The target is a DUF1844 domain-containing protein from Actinomycetes: MAQEPHSTSATRDLMRLSAVEILGAHATDLMTAAAVKLGLFENTEEEQDLAEARILIEALAGLINAAAPQLGHHHAAPLRDGLSTLQKAFREAQEIPDPPGEGPGEGQSRRR

The starting design is a 70-residue minibinder: MSEAEREAERAEILDAFETQMDSLRTMLELIYEEAGPEGFSWDSPAARMVLRMMARAIRRAERELEEVDA

Folding the sequences together gives this model.
Amino acid sequence: MAQEPHSTSATRDLMRLSAVEILGAHATDLMTAAAVKLGLFENTEEEQDLAEARILIEALAGLINAAAPQLGHHHAAPLRDGLSTLQKAFREAQEIPDPPGEGPGEGQSRRR
Amino acid sequence: MSEAEREAERAEILDAFETQMDSLRTMLELIYEEAGPEGFSWDSPAARMVLRMMARAIRRAERELEEVDA
Repeated sequence: MAQEPHSTSATRDLMRLSAVEILGAHATDLMTAAAVKLGLFENTEEEQDLAEARILIEALAGLINAAAPQLGHHHAAPLRDGLSTLQKAFREAQEIPDPPGEGPGEGQSRRR
Repeated sequence: MSEAEREAERAEILDAFETQMDSLRTMLELIYEEAGPEGFSWDSPAARMVLRMMARAIRRAERELEEVDA
């Protein structure tokens, strides 16, 4: 019996995937979900939910920050570009933008 | 940098590029599936965002390869 679906897949065999591959796949899912909550997909403009988008973008930033030392420079940079793109879209969607540095995934004001 | 080190760096750059493009293709497929055949538009905000990310990915890979070969 051929099985379909993109919903659950045998490709989630965690015994076969490296940690980098698993983390990359989750980052992609978070980016996509955030774009949906930002109302960027066709037919989702009226379903924009910035509170949900903020949660997803914050989680994406945390994932990237935790993964970056293990992914290496060439793999981490594209993820940071994607995060930056979503952060820009989030700011453009806000009626009253967050203060600089206080948007999702922009981190605390803690000096290091 | 030795010739072997340059080859390894090129391979890493290309691997990262392929990984990024696969992710962006997956995002486009999801955008298409959600819109349906008659609802999809290349002008939608989501589709245009992904296309811009693809263009940026291409430029990044090109720049990085040039730096290895310089």

The binder lays two helices across a mostly helical site. At one end sit the target's His74 and His75, in the middle its Thr28, Asp81 and Thr85, and at the other end a loop carrying its Leu40, Phe41 and Glu42. All structures and binding outcomes here are computed predictions, with no experiment behind them.

Each design modifies the current lead, the best sequence so far. Residues belong to the binder unless marked as the target's.

## Design 1

The substitutions are Glu12→Arg, Met27→Thr, Gly39→Ser and Met53→Glu. Glu12 lies against target His74 and His75, Met27 against target Thr28 and Met53 against target Thr85, while Gly39 grazes target Glu42.

Predicted binding with these changes worsens sharply, and the binder cannot be placed reliably. One plausible cause is trading two central methionines for polar side chains.

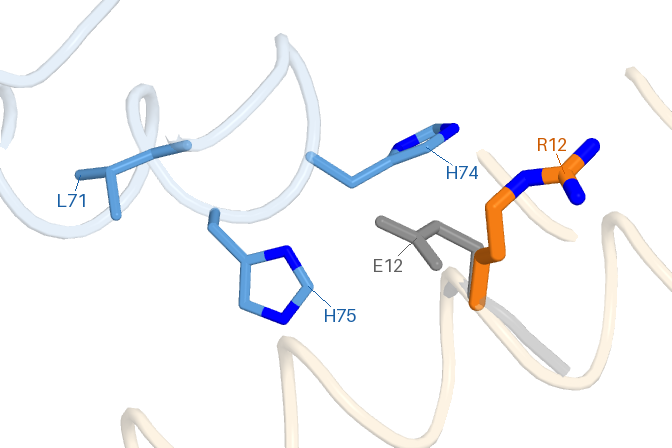
Glu12→Arg is overlaid on the earlier pose, with the old side chain gray, the new one orange and target Leu71, His74 and His75 blue. Only one of the repeated predictions is pictured each time, with dashes for its possible hydrogen bonds; the discussion ignores those that don't recur across predictions.

## Design 2

This design combines Ser2→Glu, Thr26→Arg and Ala46→Glu. Only Ala46 has steady contacts: it nestles against target Leu40 and Phe41, and shares a backbone-to-backbone hydrogen bond with that leucine.

The computed binding call is a large loss, with no dependable placement. A long, charged side chain probably fits poorly where alanine approaches the hydrophobic loop residues so closely.

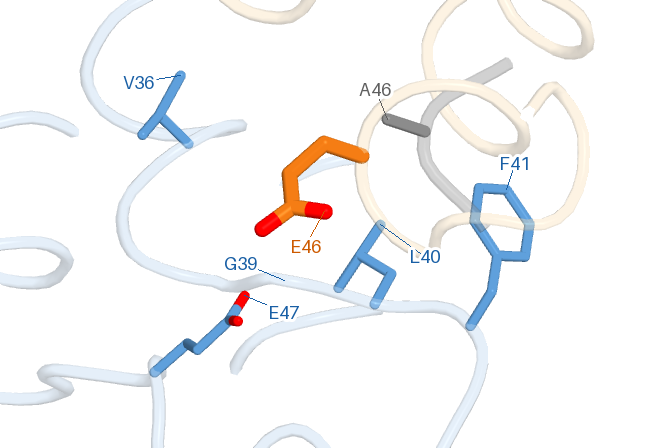
Ala46→Glu is shown with target Val36, Leu40 and Phe41.

## Design 3

Here Ile13→Val, Ala35→Gly, Ala46→Leu and Glu64→Ser come together. Ile13 touches target His74, to which Glu64 hydrogen-bonds. Ala35 meets target Glu42, and Ala46 holds the same loop.

Adding these should make binding weaker, and the binder's position becomes uncertain. Leucine is uncharged, so size may matter at position 46, although the three shortened side chains could also be responsible.

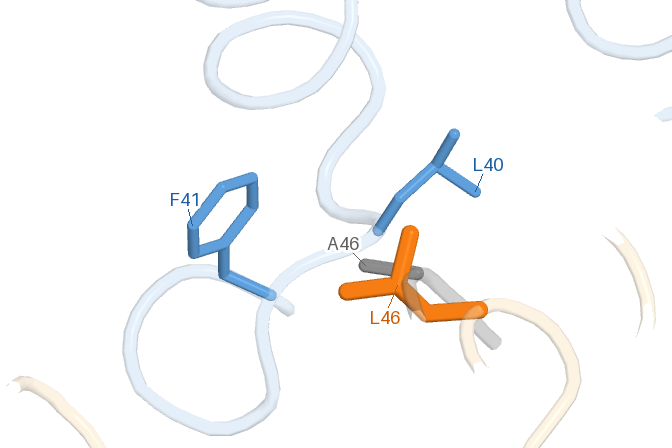
Ala46→Leu appears beside target Leu40 and Phe41.

## Design 4

The changes are Gly39→Arg, Ser44→Met, Arg56→His and Arg60→Asp. Gly39 and Ser44 adjoin target Glu42. Both arginines meet target Asp81, Arg60 through a salt bridge.

Predicted affinity turns out far lower, and no trustworthy arrangement emerges. The charge reversal is the natural suspect, since Asp60 would face another carboxylate.

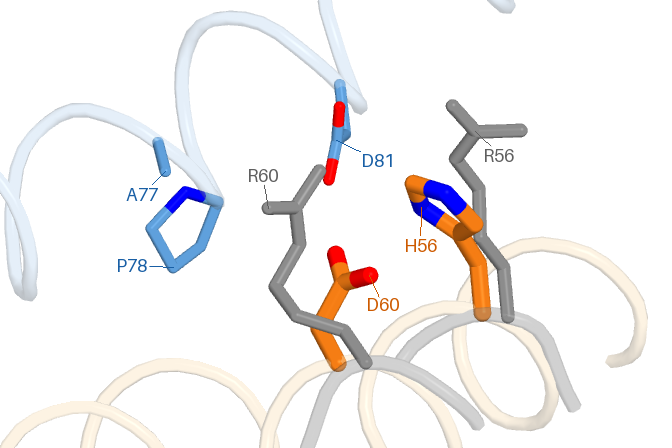
Arg60→Asp and Arg56→His are shown with target Ala77, Pro78 and Asp81.

## Design 5

Ser23→Gln is paired with Arg25→Phe. Ser23 hydrogen-bonds to target Thr28, whereas Arg25 has no regular partner.

Incorporating the pair is expected to leave affinity about the same, so the starting design remains the current lead. Gln23 loses the hydrogen bond but rests against target Gly24 and Thr28, perhaps an even trade. Phe25 stays out of the interface.

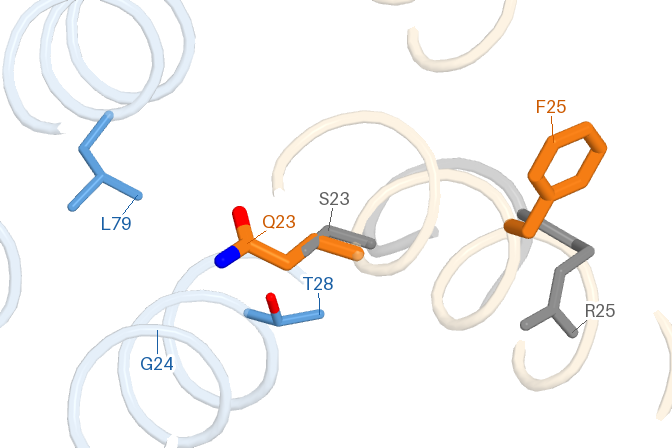
Ser23→Gln and Arg25→Phe appear with target Gly24, Thr28 and Leu79.

## Design 6

Ser23→Asn comes with Leu30→Phe. Ser23 again starts bonded to target Thr28, and Leu30 only brushes target Thr32 and Phe41.

Modelled binding with this pair improves, and it becomes the current lead. Asn23 touches target Thr28 without the hydrogen bond, while Phe30 settles against target Thr32 and Phe41. Met27 also reaches target Thr32, Met53 reaches target Gly82, and Arg56 bonds to the backbone of target Asp81. Fuller hydrophobic packing is a likely contributor, though neither substitution is tested alone.

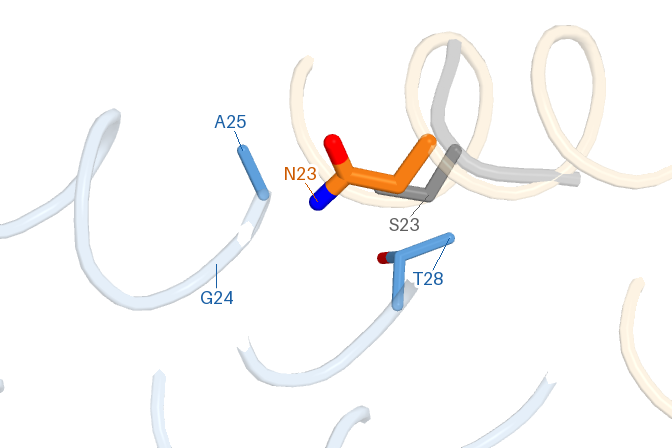
Ser23→Asn is shown beside target Gly24, Ala25 and Thr28.

## Design 7

The substitutions are Glu9→Gln and Phe40→Tyr. Glu9 hydrogen-bonds to target His74, and Phe40, in the binder's loop, has no lasting target contact.

The predicted binding call is a large loss, with no reliable placement. The histidine may prefer a carboxylate partner, or the added hydroxyl may disturb the binder's loop, but the contacts cannot settle which.

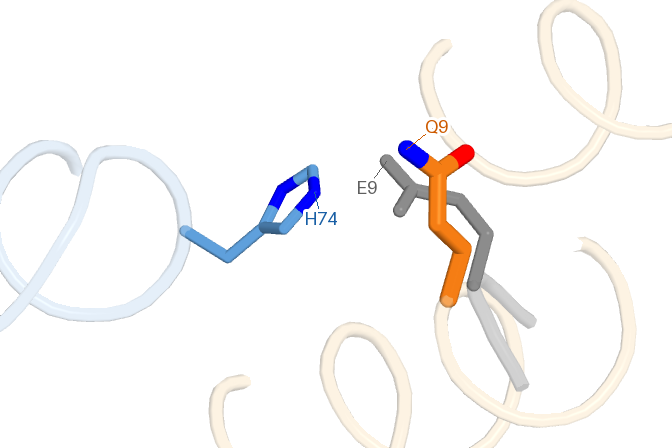
Glu9→Gln is shown with target His74.

## Design 8

This design carries Ser44→Gly and Met53→Leu. In the current lead, Ser44 skims target Glu42, and Met53 lies on target Gly82 and Thr85.

Adding these should make binding tighter, and both are kept. Leu53 now sits against target Asp81 and Gly82, Gly44 remains marginal, and Arg56 loses its bond to the target backbone. Leucine may fit better over the space a glycine leaves, or Gly44 may ease the binder's turn.

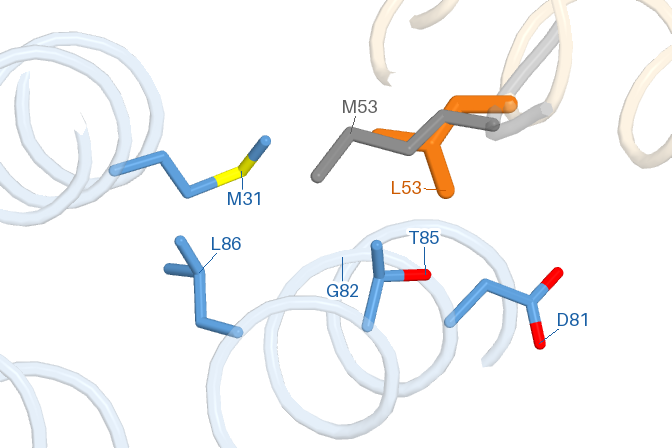
Met53→Leu appears among target Met31, Asp81, Gly82, Thr85 and Leu86.

## Design 9

Glu12→Asp is combined with Ile31→Pro. Glu12 contacts target His74, and Ile31 contacts target Phe41.

Computed affinity turns out much lower. Asp12 only grazes the target histidines. Pro31 still meets target Phe41, but Glu34 loses that ring, and new contacts elsewhere do not compensate. Proline lacks the backbone hydrogen a helix needs, so it probably distorts the first helix.

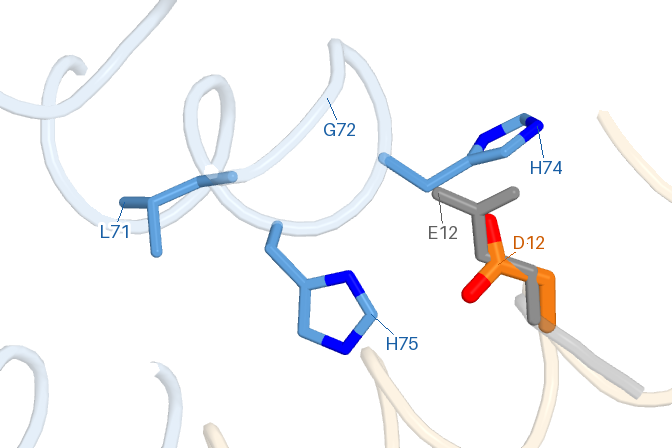
Glu12→Asp is shown near target His74 and His75.

## Design 10

The changes are Met27→His, Ile31→Tyr, Arg56→His and Glu64→Leu. Met27 now lies against target Met31 and Thr32, and Ile31 against target Phe41. Arg56 and Glu64 hydrogen-bond to target Thr85 and His74, respectively.

Incorporating these is predicted to reduce affinity greatly, leaving the binding geometry unresolved. Rigid rings may crowd the hydrophobic patch, and a leucine side chain cannot replace Glu64's hydrogen bond.

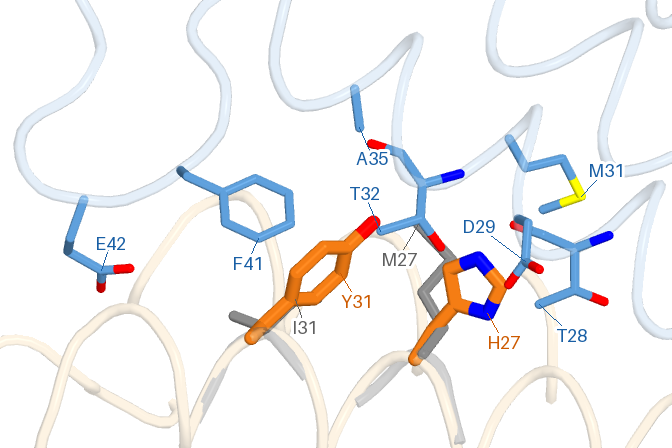
Met27→His and Ile31→Tyr are overlaid on the earlier pose beside target Met31, Thr32 and Phe41.

## Design 11

Glu12→Asp returns with Thr19→Ile and Glu34→Ala. Glu12 touches target His74, Thr19 just reaches target His75, and Glu34 leans on target Phe41.

Predicted binding with this set improves, and all three pass into the current lead. Ile19 gains contact with target Glu21, Ala34 keeps target Phe41, and Arg56 meets target Asp81, while Asp12 contributes little contact. Added nonpolar surface at 19 and less charge beside the aromatic ring may both help. Since Asp12 is tolerated here, proline looks the likelier cause of Design 9's loss.

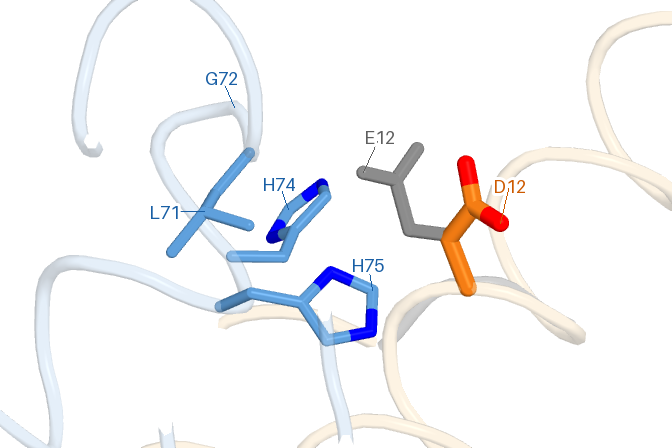
Glu12→Asp appears with target Leu71, Gly72, His74 and His75.

## Design 12

This design tries Ile31→Gln, Phe40→Tyr and Ala46→Trp. Ile31 and Ala46 both touch target Phe41, Ala46 also bonds to target Leu40, and Phe40 brushes target Glu42.

The modelled binding call is a heavy loss. Gln31 and Tyr40 have no stable partners. Trp46 reaches target Thr32, Ala35 and Phe41 but gives up the backbone hydrogen bond. Every larger residue tried at 46 accompanies a loss, suggesting that bulk holds the backbones apart.

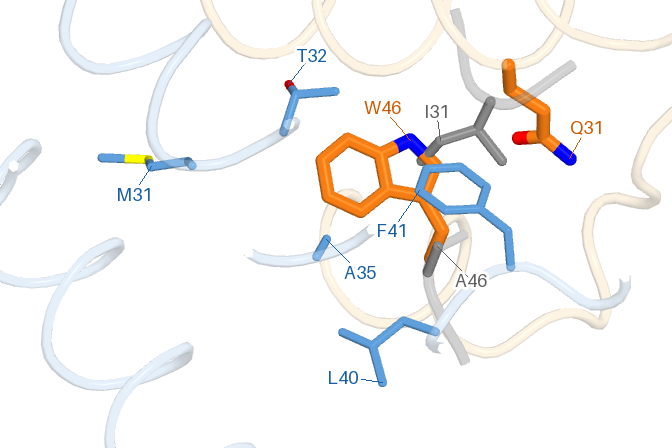
Ala46→Trp and Ile31→Gln are shown with target Thr32, Ala35, Leu40 and Phe41.

## Design 13

The substitutions are Ile19→Phe, Asn23→Gln, Arg25→Phe and Met27→Leu. Ile19 touches target Glu21, Asn23 target Thr28, and Met27 target Met31 and Thr32. Arg25 is outside the interface.

Adding these should make binding far weaker. Phe19 adds target Gly24 and Gln23 hydrogen-bonds to target Thr28, but Leu27 loses target Met31 and Met49 loses target Leu86. Gln23 and Phe25 are tolerated in Design 5, so suspicion falls on Phe19's bulk or Leu27's shorter reach.

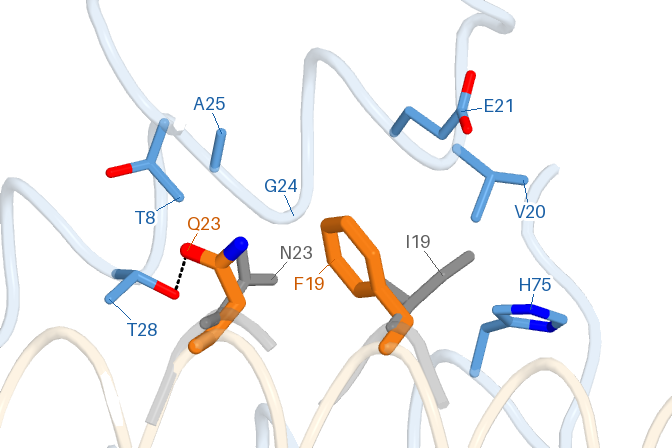
Asn23→Gln and Ile19→Phe appear with target Glu21, Gly24 and Thr28.

## Design 14

Ile19→Phe now joins Ile31→Leu, Ser41→Asp and Gly44→Ser. Ile19 meets target Glu21 and Ile31 target Phe41, while Ser41 and Gly44 lightly touch target Glu42.

Expected affinity turns out much lower. Phe19 shifts onto target Val20, Gly24, His75 and Leu79, Leu31 keeps target Phe41, and Ser44 skims target Leu40. Asp41 puts a negative charge beside target Glu42. Repulsion is plausible, though Phe19 now features in two losses despite its broader contact.

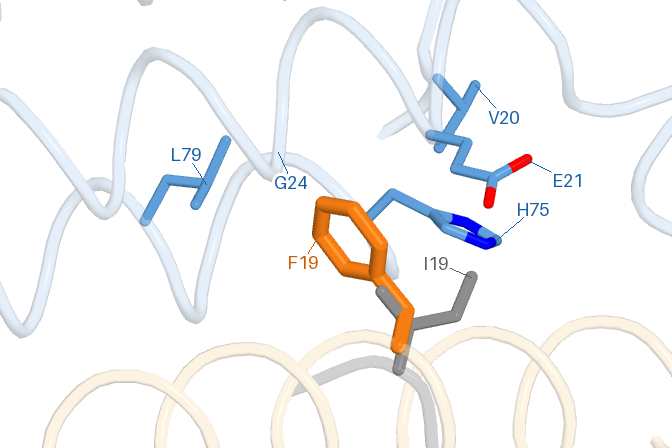
Ile19→Phe is shown among target Val20, Glu21, Gly24, His75 and Leu79.

## Design 15

Here the changes are Thr26→Asp, Phe30→Ile, Gly39→Val and Arg52→Glu. Phe30 lies against target Thr32 and Phe41, and Gly39 grazes target Glu42. Thr26 and Arg52 lack steady partners.

Incorporating these is predicted to boost affinity, making this the current lead. Ile30 keeps both contacts, Val39 rests on target Glu42, Asp26 brushes target His6, and Glu52 stays clear. Asn23 gains a hydrogen bond to the backbone of target Gly24, and Leu53 adds target Met31 and Thr85. The smaller residue at 30 may let the helices seat closer, but its effect is not isolated.

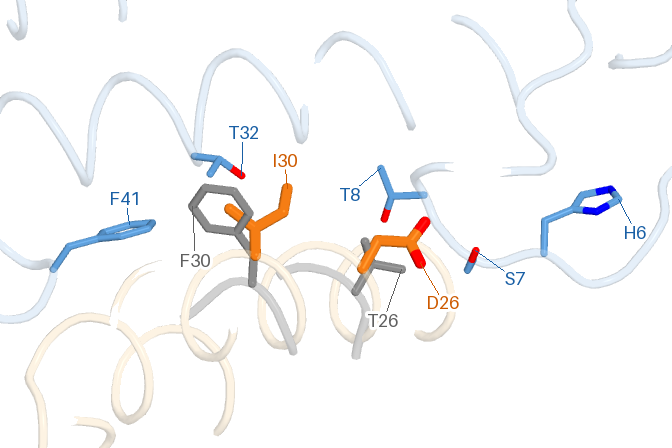
Phe30→Ile and Thr26→Asp appear with target His6, Thr32 and Phe41.

## Design 16

Ile30→His is paired with Arg60→Leu. Ile30 contacts target Thr32 and Phe41, while Arg60 lies along target Ala77 and forms the salt bridge to target Asp81.

Computed binding with this pair worsens greatly. His30 makes only glancing contact, and Leu60 touches target Ala77 and Pro78 with no salt bridge. Asn23 and Leu53 lose their recent gains. Both the missing charge pair and looser packing probably contribute.

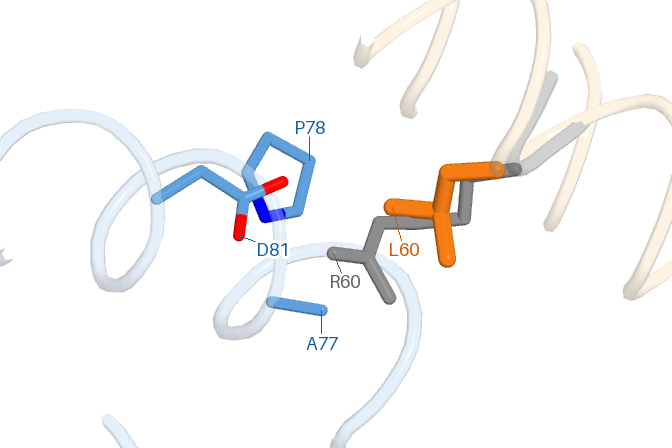
Arg60→Leu is shown beside target Ala77, Pro78 and Asp81.

## Design 17

This design combines Met27→Tyr, Ala34→Leu and Arg60→Ile. Met27 touches target Met31 and Thr32, Ala34 touches target Phe41, and Arg60 pairs with target Asp81.

The predicted binding call is a large loss, and the binder finds no convincing position. Isoleucine cannot form the salt bridge, and the larger residues at 27 and 34 may overfill the interface.

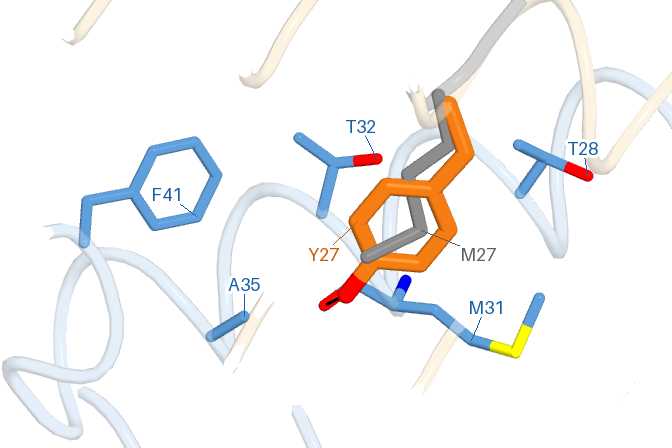
Met27→Tyr appears with target Thr28, Met31, Thr32 and Phe41.

## Design 18

The substitutions are Asn23→Lys and Asp26→Arg. Asn23 bonds to the backbone of target Gly24 and touches target Thr28, while Asp26 just reaches target His6.

Adding these should make binding much weaker. Lys23 touches the same residues without the hydrogen bond, and Arg26 has no steady partner. Asp15 loses its bond to target His75, Ile19 loses target Glu21, and Leu53 loses target Met31. The long, positive side chains may nudge the first helix out of place.

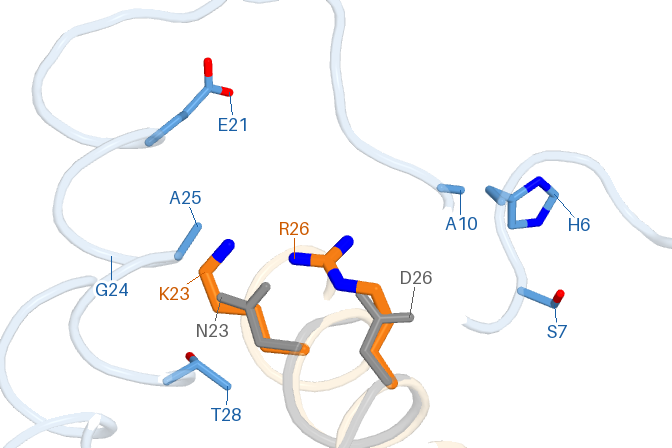
Asn23→Lys and Asp26→Arg are shown with target His6, Glu21, Gly24 and Thr28.

## The resulting binder

Design 15 is the best overall, carrying forward the changes of Designs 6, 8 and 11, with Ile30 replacing Phe30. It is predicted to bind far better than the start, through a confidently modelled interface.

Its sequence is: MSEAEREAERADILDAFEIQMDNLRDMLEIIYEAAGPEVFSWDGPAARMVLELMARAIRRAERELEEVDA

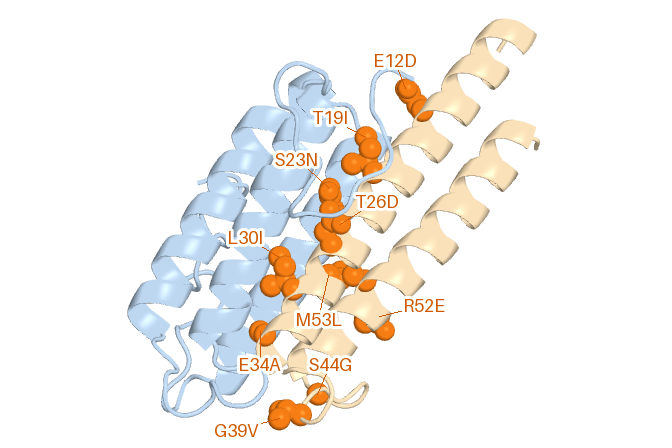
The final complex shows the target in pale blue and the binder in pale orange, with side chains that differ from the start as orange spheres.

## What this target wants

Because substitutions come in groups, preferences at single positions are inferences. The predictions favor moderately sized hydrophobic side chains across the middle and loop end of the site: Met27, Ile30, Ile31 and Ala34 over target Met31, Thr32 and Phe41, with Met49 and Leu53 around target Thr85. Ile19 and Val39 extend the edges, and a small Ala46 allows the backbone bond to target Leu40.

They also favor specific polar partners: Arg60 for target Asp81, Glu9 and Glu64 for target His74, Asp15 for target His75, and a compact Asn23 for the backbone of target Gly24.

The predictions disfavor enlarging position 46, removing Arg60, putting proline in the first helix, and placing acidic residues beside target Asp81 or Glu42. Polar replacements at 27, 30, 31 or 53, phenylalanine at 19 and lysine at 23 likewise occur only in designs expected to bind more weakly.